# An antibody Fv against a phosphopantetheine-containing protein

The surface covered by this antibody Fv was a patch of loops and helical segments, where hydrophobic side chains lay among acidic ones. It belonged to a phosphopantetheine-containing protein from Saccharomonospora viridis, of which the sequence below may be one domain. All structures and binding effects described here were computed, and none was measured.

Target: MKSVTVEQIQSIITTKLEQLLMVDPGYIDLDTPVSVYGADSLMRAALVDEVESQLGLAVPASEFHDNPTVRDIAQHLHEAITGN

Starting design: VH: DVQLQESGPSLVKPSQTLSLTCSVTGDSISNGMWSWIRKFPGNRLEYMGYVVPIGRTFYNPSLKSRISITRDTSKNQYYLDLNSVTTEDTATYYCANLLLDYWGQGTLVTVSA VL: DIVLTQSPATLSVTPGNSVSLSCRASQSISKHLHWYQQKSHESPRLLIKFASTLESGIPSRFSGSGSGTDFTLSINSVETEDFGMYFCQQGYQLPFTFGGGTKLEIK

The predicted pose of the binder on its target:
Amino acid sequence: MKSVTVEQIQSIITTKLEQLLMVDPGYIDLDTPVSVYGADSLMRAALVDEVESQLGLAVPASEFHDNPTVRDIAQHLHEAITGN
Amino acid sequence: DVQLQESGPSLVKPSQTLSLTCSVTGDSISNGMWSWIRKFPGNRLEYMGYVVPIGRTFYNPSLKSRISITRDTSKNQYYLDLNSVTTEDTATYYCANLLLDYWGQGTLVTVSA
Amino acid sequence: DIVLTQSPATLSVTPGNSVSLSCRASQSISKHLHWYQQKSHESPRLLIKFASTLESGIPSRFSGSGSGTDFTLSINSVETEDFGMYFCQQGYQLPFTFGGGTKLEIK
Repeated sequence: MKSVTVEQIQSIITTKLEQLLMVDPGYIDLDTPVSVYGADSLMRAALVDEVESQLGLAVPASEFHDNPTVRDIAQHLHEAITGN
Repeated sequence: DVQLQESGPSLVKPSQTLSLTCSVTGDSISNGMWSWIRKFPGNRLEYMGYVVPIGRTFYNPSLKSRISITRDTSKNQYYLDLNSVTTEDTATYYCANLLLDYWGQGTLVTVSA
Repeated sequence: DIVLTQSPATLSVTPGNSVSLSCRASQSISKHLHWYQQKSHESPRLLIKFASTLESGIPSRFSGSGSGTDFTLSINSVETEDFGMYFCQQGYQLPFTFGGGTKLEIK
């Protein structure tokens, strides 16, 4: 079983967001709140679902405080996956 | 590398529609996110809104339903339409990318009878 | 909307001296505060992103600090090319908003 990294989760989220917004790689900034790109709660759920699907994990839905970035979401999911 | 240039009329009469074009060179607009900003006399800046490649927009609520931002990928251009202008819409108008790293040169639009 | 209050409105400085410009947000915006310079007849130029990250091509005499609601732009040893308007901008939530600006002028 290969270990999951925050960077791997960031890449999954970024790629999915690029697909949903139809933008080329490089347009999504990891440190900008996803809501700035127009990501509503349904789109954020789709990002989490993509991470779970690619990694084969079930992570309970959780609420983020204060406009999460891609980096925030990735860190949160990584902590959930690694049991901290 | 990426350059943005605003074009359009410099004088618009009250109640008319202000229409501006942003021409983009050095990159394709089909895969980017593009904004309009304006600067009023007295140095107040206002973010007006953006358009993304699939046509989804965000508009500043301060502009209500007066604003429309559209794009034409075949011309590598995007557009601002601001309806029912008044003298309070006199400003320098800028195009820029979503996160405001790249700005055009700006074009002054005066609204006067 | 998030209101950004810049102070002072005008700052007079002799070239070679150092200055600090203040930007205060009406609510926490974490580190999502960006600084721009605008000289006469030019478009705004990004100086500092995310409160403290220097944009490529910007001289190292510019620096930024702060988080939450209180932010500072510092210019160490002001040069004659630095005179002009400085704006802060929050990228935390839409609509993006700007401060009212600080004019940096020769003393």

HC and LC denote the binder's heavy and light chains, and residues without either label belong to the target. Numbering is sequential along each chain. Initially, the HC loops covered M22, V23, D24, Y27 and V36 to G38, while the LC loops met D29, D31, P33, V36, D66 and N67. Each variant was built on the working design, the best at that point, and compared with it.

## HC V52T/D101E

Once HC V52T/D101E was introduced, the predicted interaction strengthened greatly. Neither position, in CDR-H2 and CDR-H3 respectively, touched the target steadily before or after. However, HC M33 gained packing and a backbone hydrogen bond with Y27, HC I54 reached L21, and HC D27 lost its hydrogen bond to Y27. The benefit was probably indirect, through loop positioning, and could not be assigned to either swap. Both entered the working design.

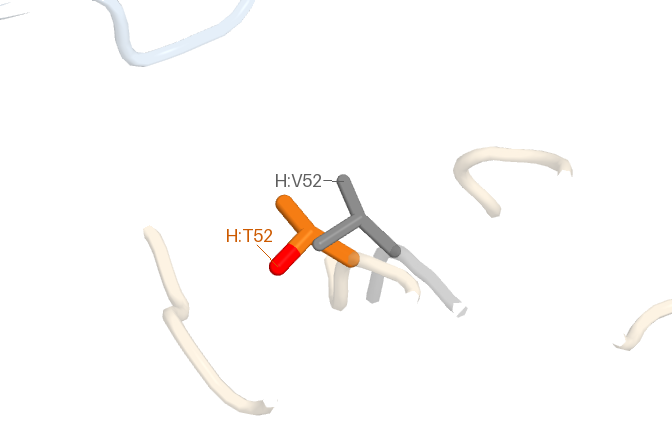
HC V52T, with no target residue near enough to draw; close-ups show the old side chain in gray, the new in orange and target residues in blue. The close-ups each come from a single predicted structure, whose polar contacts are dashed; the text goes by what most predictions agree on, which may be fewer bonds.

## LC H32Y/L94G

LC H32Y/L94G made predicted binding much weaker. LC H32 in CDR-L1 had rested against P33, and LC L94 in CDR-L3 against V36, but the variant could not be placed reliably. Either tyrosine's bulk or the loss of leucine's hydrophobic surface may have been responsible.

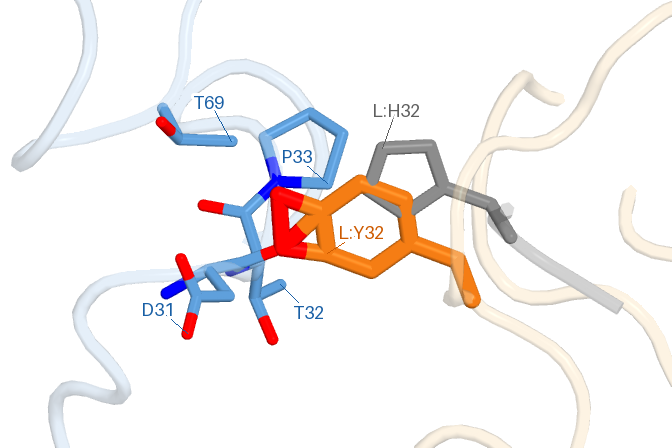
LC H32Y beside target D31, T32, P33 and T69.

## HC N31V/P53Y

The computed affinity of HC N31V/P53Y came out far behind that of the working design. HC N31 in CDR-H1 had lain against V23 and D24, hydrogen-bonding to D24 backbone to backbone, while HC P53 in CDR-H2 had met M22 and V23. No dependable complex emerged. Replacing compact, rigid proline with tyrosine may have disturbed the fit, although valine could also have contributed.

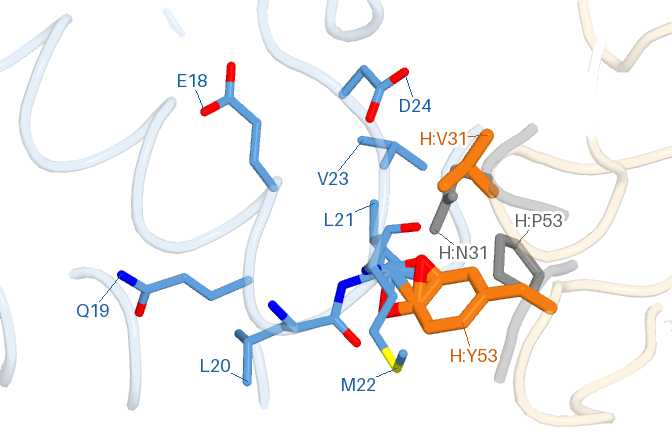
HC N31V/P53Y with the target stretch from E18 to D24.

## HC L99G

HC L99G was predicted to reduce affinity relative to the working design. This CDR-H3 leucine had only grazed D29, T32, V36 and Y37, and glycine made no lasting contact. LC F50 lost its packing against D31, while LC Y92 gained contact with P33. Leucine may have filled space or steadied its loop.

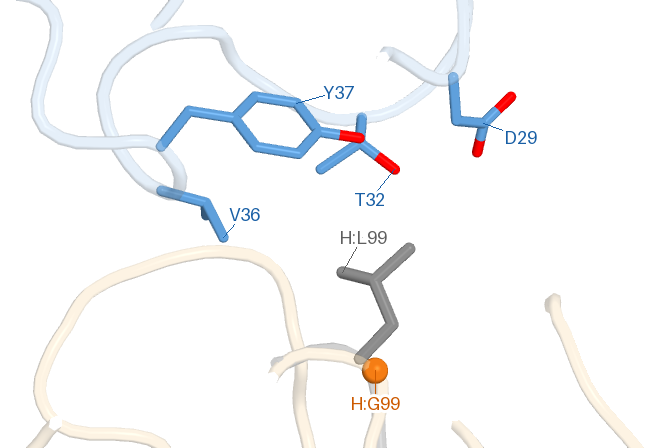
HC L99G near target D29, T32, V36 and Y37.

## HC N31W

With HC N31W in place, the modelled interaction remained about the same. Tryptophan kept the contacts with V23 and D24, including the main-chain hydrogen bond, and also reached M22. The position apparently had room for a large ring but gained little from it, so asparagine stayed.

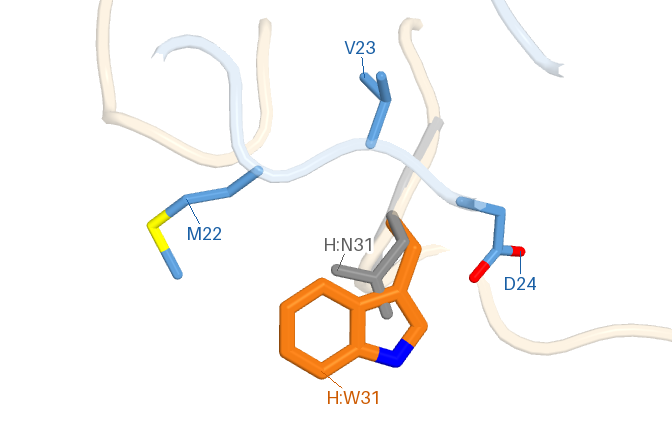
HC N31W alongside target M22, V23 and D24.

## HC M33N

HC M33N made predicted binding weaker. This CDR-H1 methionine had nestled against L21, Y27 and Y37, whereas asparagine retained only the backbone hydrogen bond to Y27. HC N31 also lost its V23 packing and main-chain bond to D24, and HC I54 lost L21. A short, polar side chain seemed poorly suited to this hydrophobic cluster.

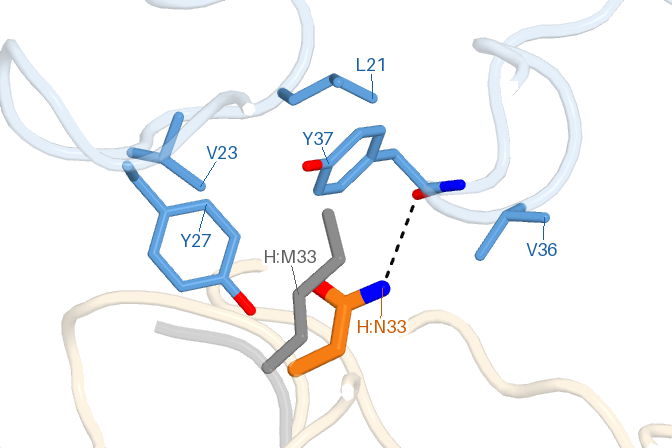
HC M33N among target L21, V23, Y27, V36 and Y37.

## HC P53K

The expected affinity of HC P53K fell far below that of the working design. Proline had fitted against M22 and V23, and lysine yielded no trustworthy binding geometry. Together with the earlier tyrosine variant, this suggested a need for proline's small size or backbone constraint.

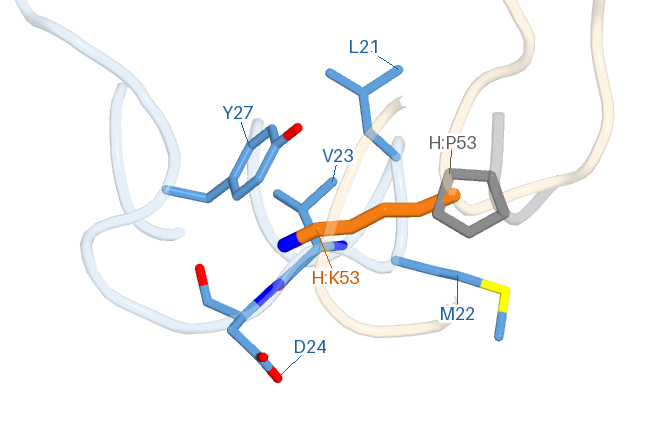
HC P53K, laid onto the earlier design's pose, with target L21, M22, V23, D24 and Y27.

## HC I54A

HC I54A was predicted to roughly preserve affinity. The CDR-H2 isoleucine had leaned on L21 and M22, while alanine only brushed M22. That hydrophobic contact appeared dispensable, but the swap offered no advantage and was not kept.

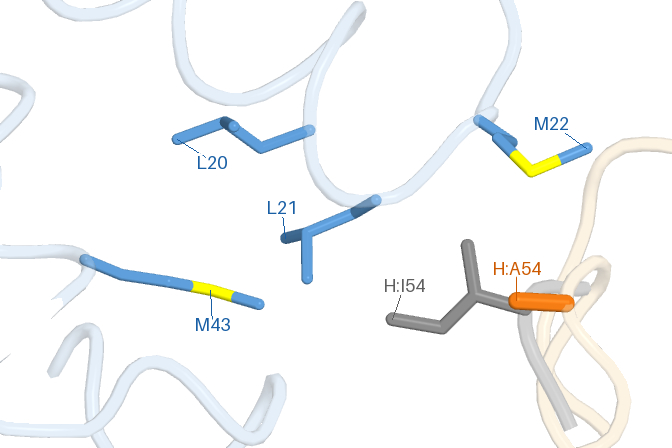
HC I54A near target L20, L21, M22 and M43.

## HC N31T/LC F50V

After HC N31T/LC F50V was introduced, the computed interaction persisted essentially unaltered. Threonine retained asparagine's contacts and added a hydrogen bond to D24. In CDR-L2, valine lost the packing that phenylalanine had made against D29 and D31. The swaps may each have been neutral or may have offset one another, and neither was adopted.

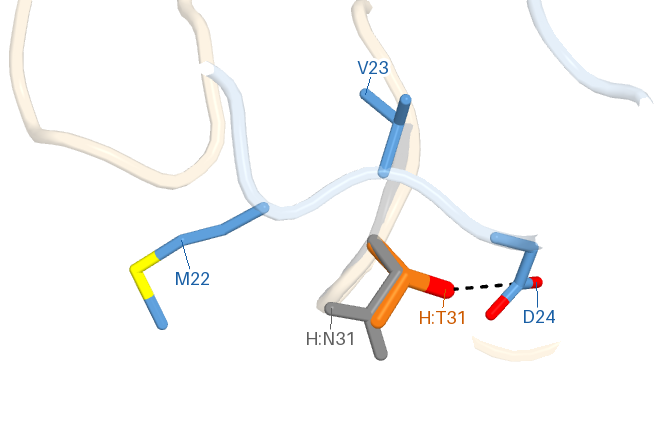
HC N31T next to target M22, V23 and D24.

## LC L94Y

LC L94Y made modelled binding far weaker. Tyrosine still lay against V36 and added a hydrogen bond to its backbone, while HC Y50 lost one to the G38 backbone. These contacts did not account for so large a drop, though the ring may have fitted less comfortably than leucine.

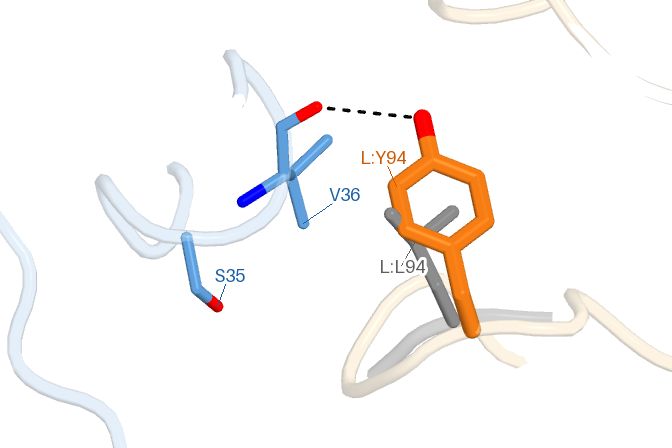
LC L94Y beside target S35 and V36.

## HC Y50T

The predicted affinity of HC Y50T came out ahead of the working design's. This CDR-H2 tyrosine had hydrogen-bonded to the backbones of V36 and G38, whereas threonine had no persistent target contact. The contacts left the gain unexplained, but removing the ring may have relieved crowding. The swap joined HC V52T/D101E in the working design.

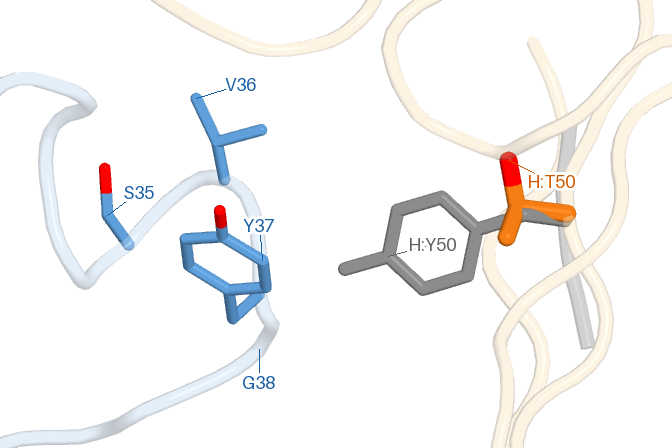
HC Y50T with target S35, V36, Y37 and G38.

## HC M33G/R56L

Compared with the updated working design, HC M33G/R56L was predicted to reduce affinity sharply. Glycine removed the side chain that had met L21, Y27 and Y37. Leucine could reproduce neither the salt bridge from HC R56, in CDR-H2, to D40 nor its side-chain hydrogen bonding near G38. The complex could not be modelled with confidence, and the swaps' contributions remained unseparated.

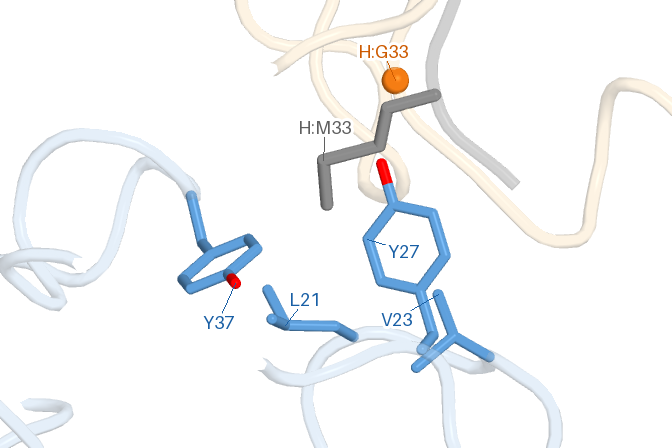
HC M33G among target L21, V23, Y27 and Y37.

## LC Y92F/L94F

Once LC Y92F/L94F was introduced into CDR-L3, the predicted interaction weakened. LC F92 still touched N67 but lacked tyrosine's hydrogen bonds with the D66 backbone and N67. LC F94 lost contact with V36, although HC F58 gained packing against G38. The missing hydroxyl, the bulkier residue at LC 94, or both could have mattered.

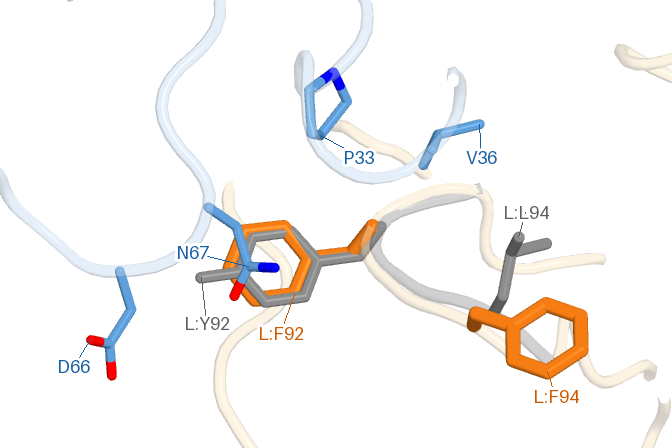
LC Y92F/L94F with target P33, V36, D66 and N67.

## LC F50W/Y92Q

LC F50W/Y92Q made computed binding much weaker. It enlarged the ring facing D29 and D31 and removed the tyrosine that had engaged D66 and N67. No reliable arrangement was obtained, so crowding at LC 50 could not be distinguished from lost contacts at LC 92.

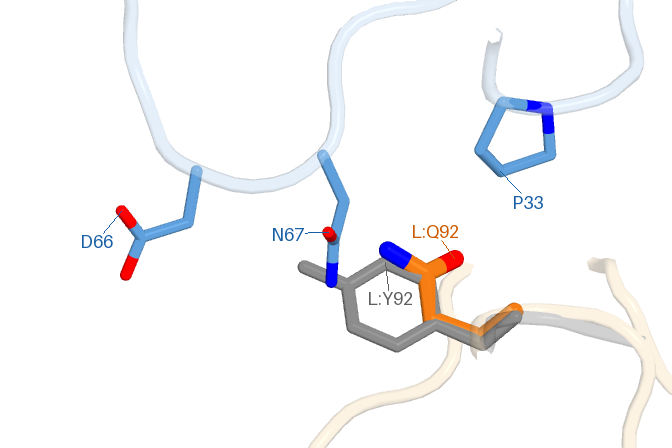
LC Y92Q near target P33, D66 and N67.

## HC L98F

The modelled affinity of HC L98F trailed far behind that of the working design. Like leucine, this CDR-H3 phenylalanine lay against V36 and Y37. However, HC R56 lost its salt bridge to D40, and HC N31 and LC Y92 lost hydrogen bonds to the M22 and D66 backbones, respectively. New contacts from HC N31 to D24 and HC M33 to V23 apparently did not compensate. The larger ring may have shifted the whole interface.

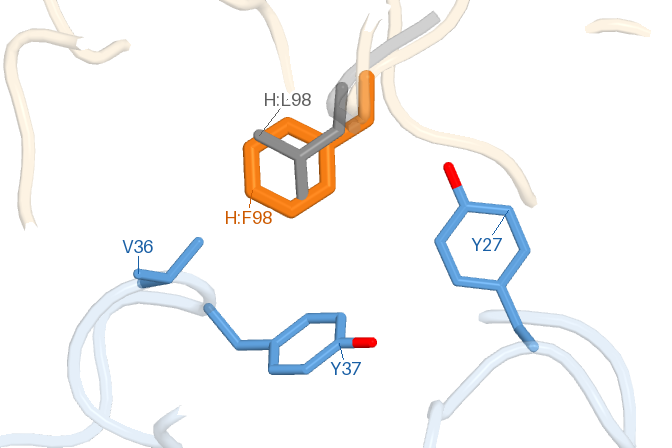
HC L98F against target Y27, V36 and Y37.

## The final design and the target's preferences

The best design carried HC Y50T/V52T/D101E. It was predicted to bind far better than the starting Fv, with moderate confidence in its interface.

Final design: VH: DVQLQESGPSLVKPSQTLSLTCSVTGDSISNGMWSWIRKFPGNRLEYMGTVTPIGRTFYNPSLKSRISITRDTSKNQYYLDLNSVTTEDTATYYCANLLLEYWGQGTLVTVSA VL: DIVLTQSPATLSVTPGNSVSLSCRASQSISKHLHWYQQKSHESPRLLIKFASTLESGIPSRFSGSGSGTDFTLSINSVETEDFGMYFCQQGYQLPFTFGGGTKLEIK

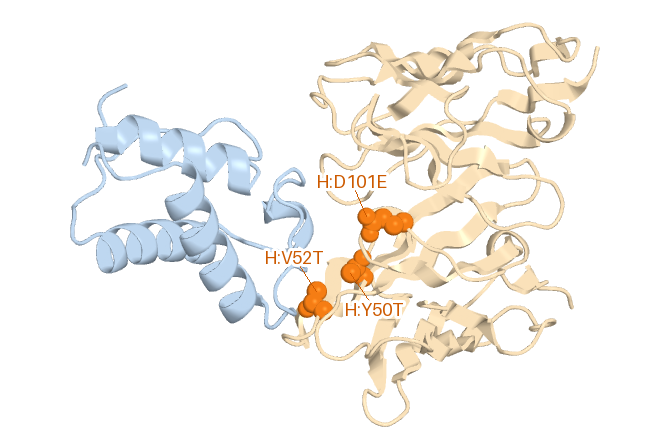
The whole final complex, with the target pale blue, the binder pale orange and side chains that differ from the start as orange spheres.

The predictions favored close-fitting nonpolar side chains over the target's hydrophobic patch: methionine at HC 33 against L21, Y27 and Y37, proline at HC 53 against M22 and V23, and leucines at HC 98 and LC 94 around V36, with another at HC 99. The surrounding contacts of HC R56 with D40, LC Y92 with D66 and N67, and LC H32 with P33 appeared worth retaining, although those positions were changed only in pairs. HC 31 and HC 54 were more tolerant, as LC 50 may have been of a smaller residue.

The predictions also favored threonine over tyrosine at HC 50, and the HC T52/E101 pair, though none of these residues touched the target steadily. They argued against aromatic rings at HC 98 and LC 94, long or bulky residues at HC 53, a short polar residue at HC 33, and glycine at HC 99.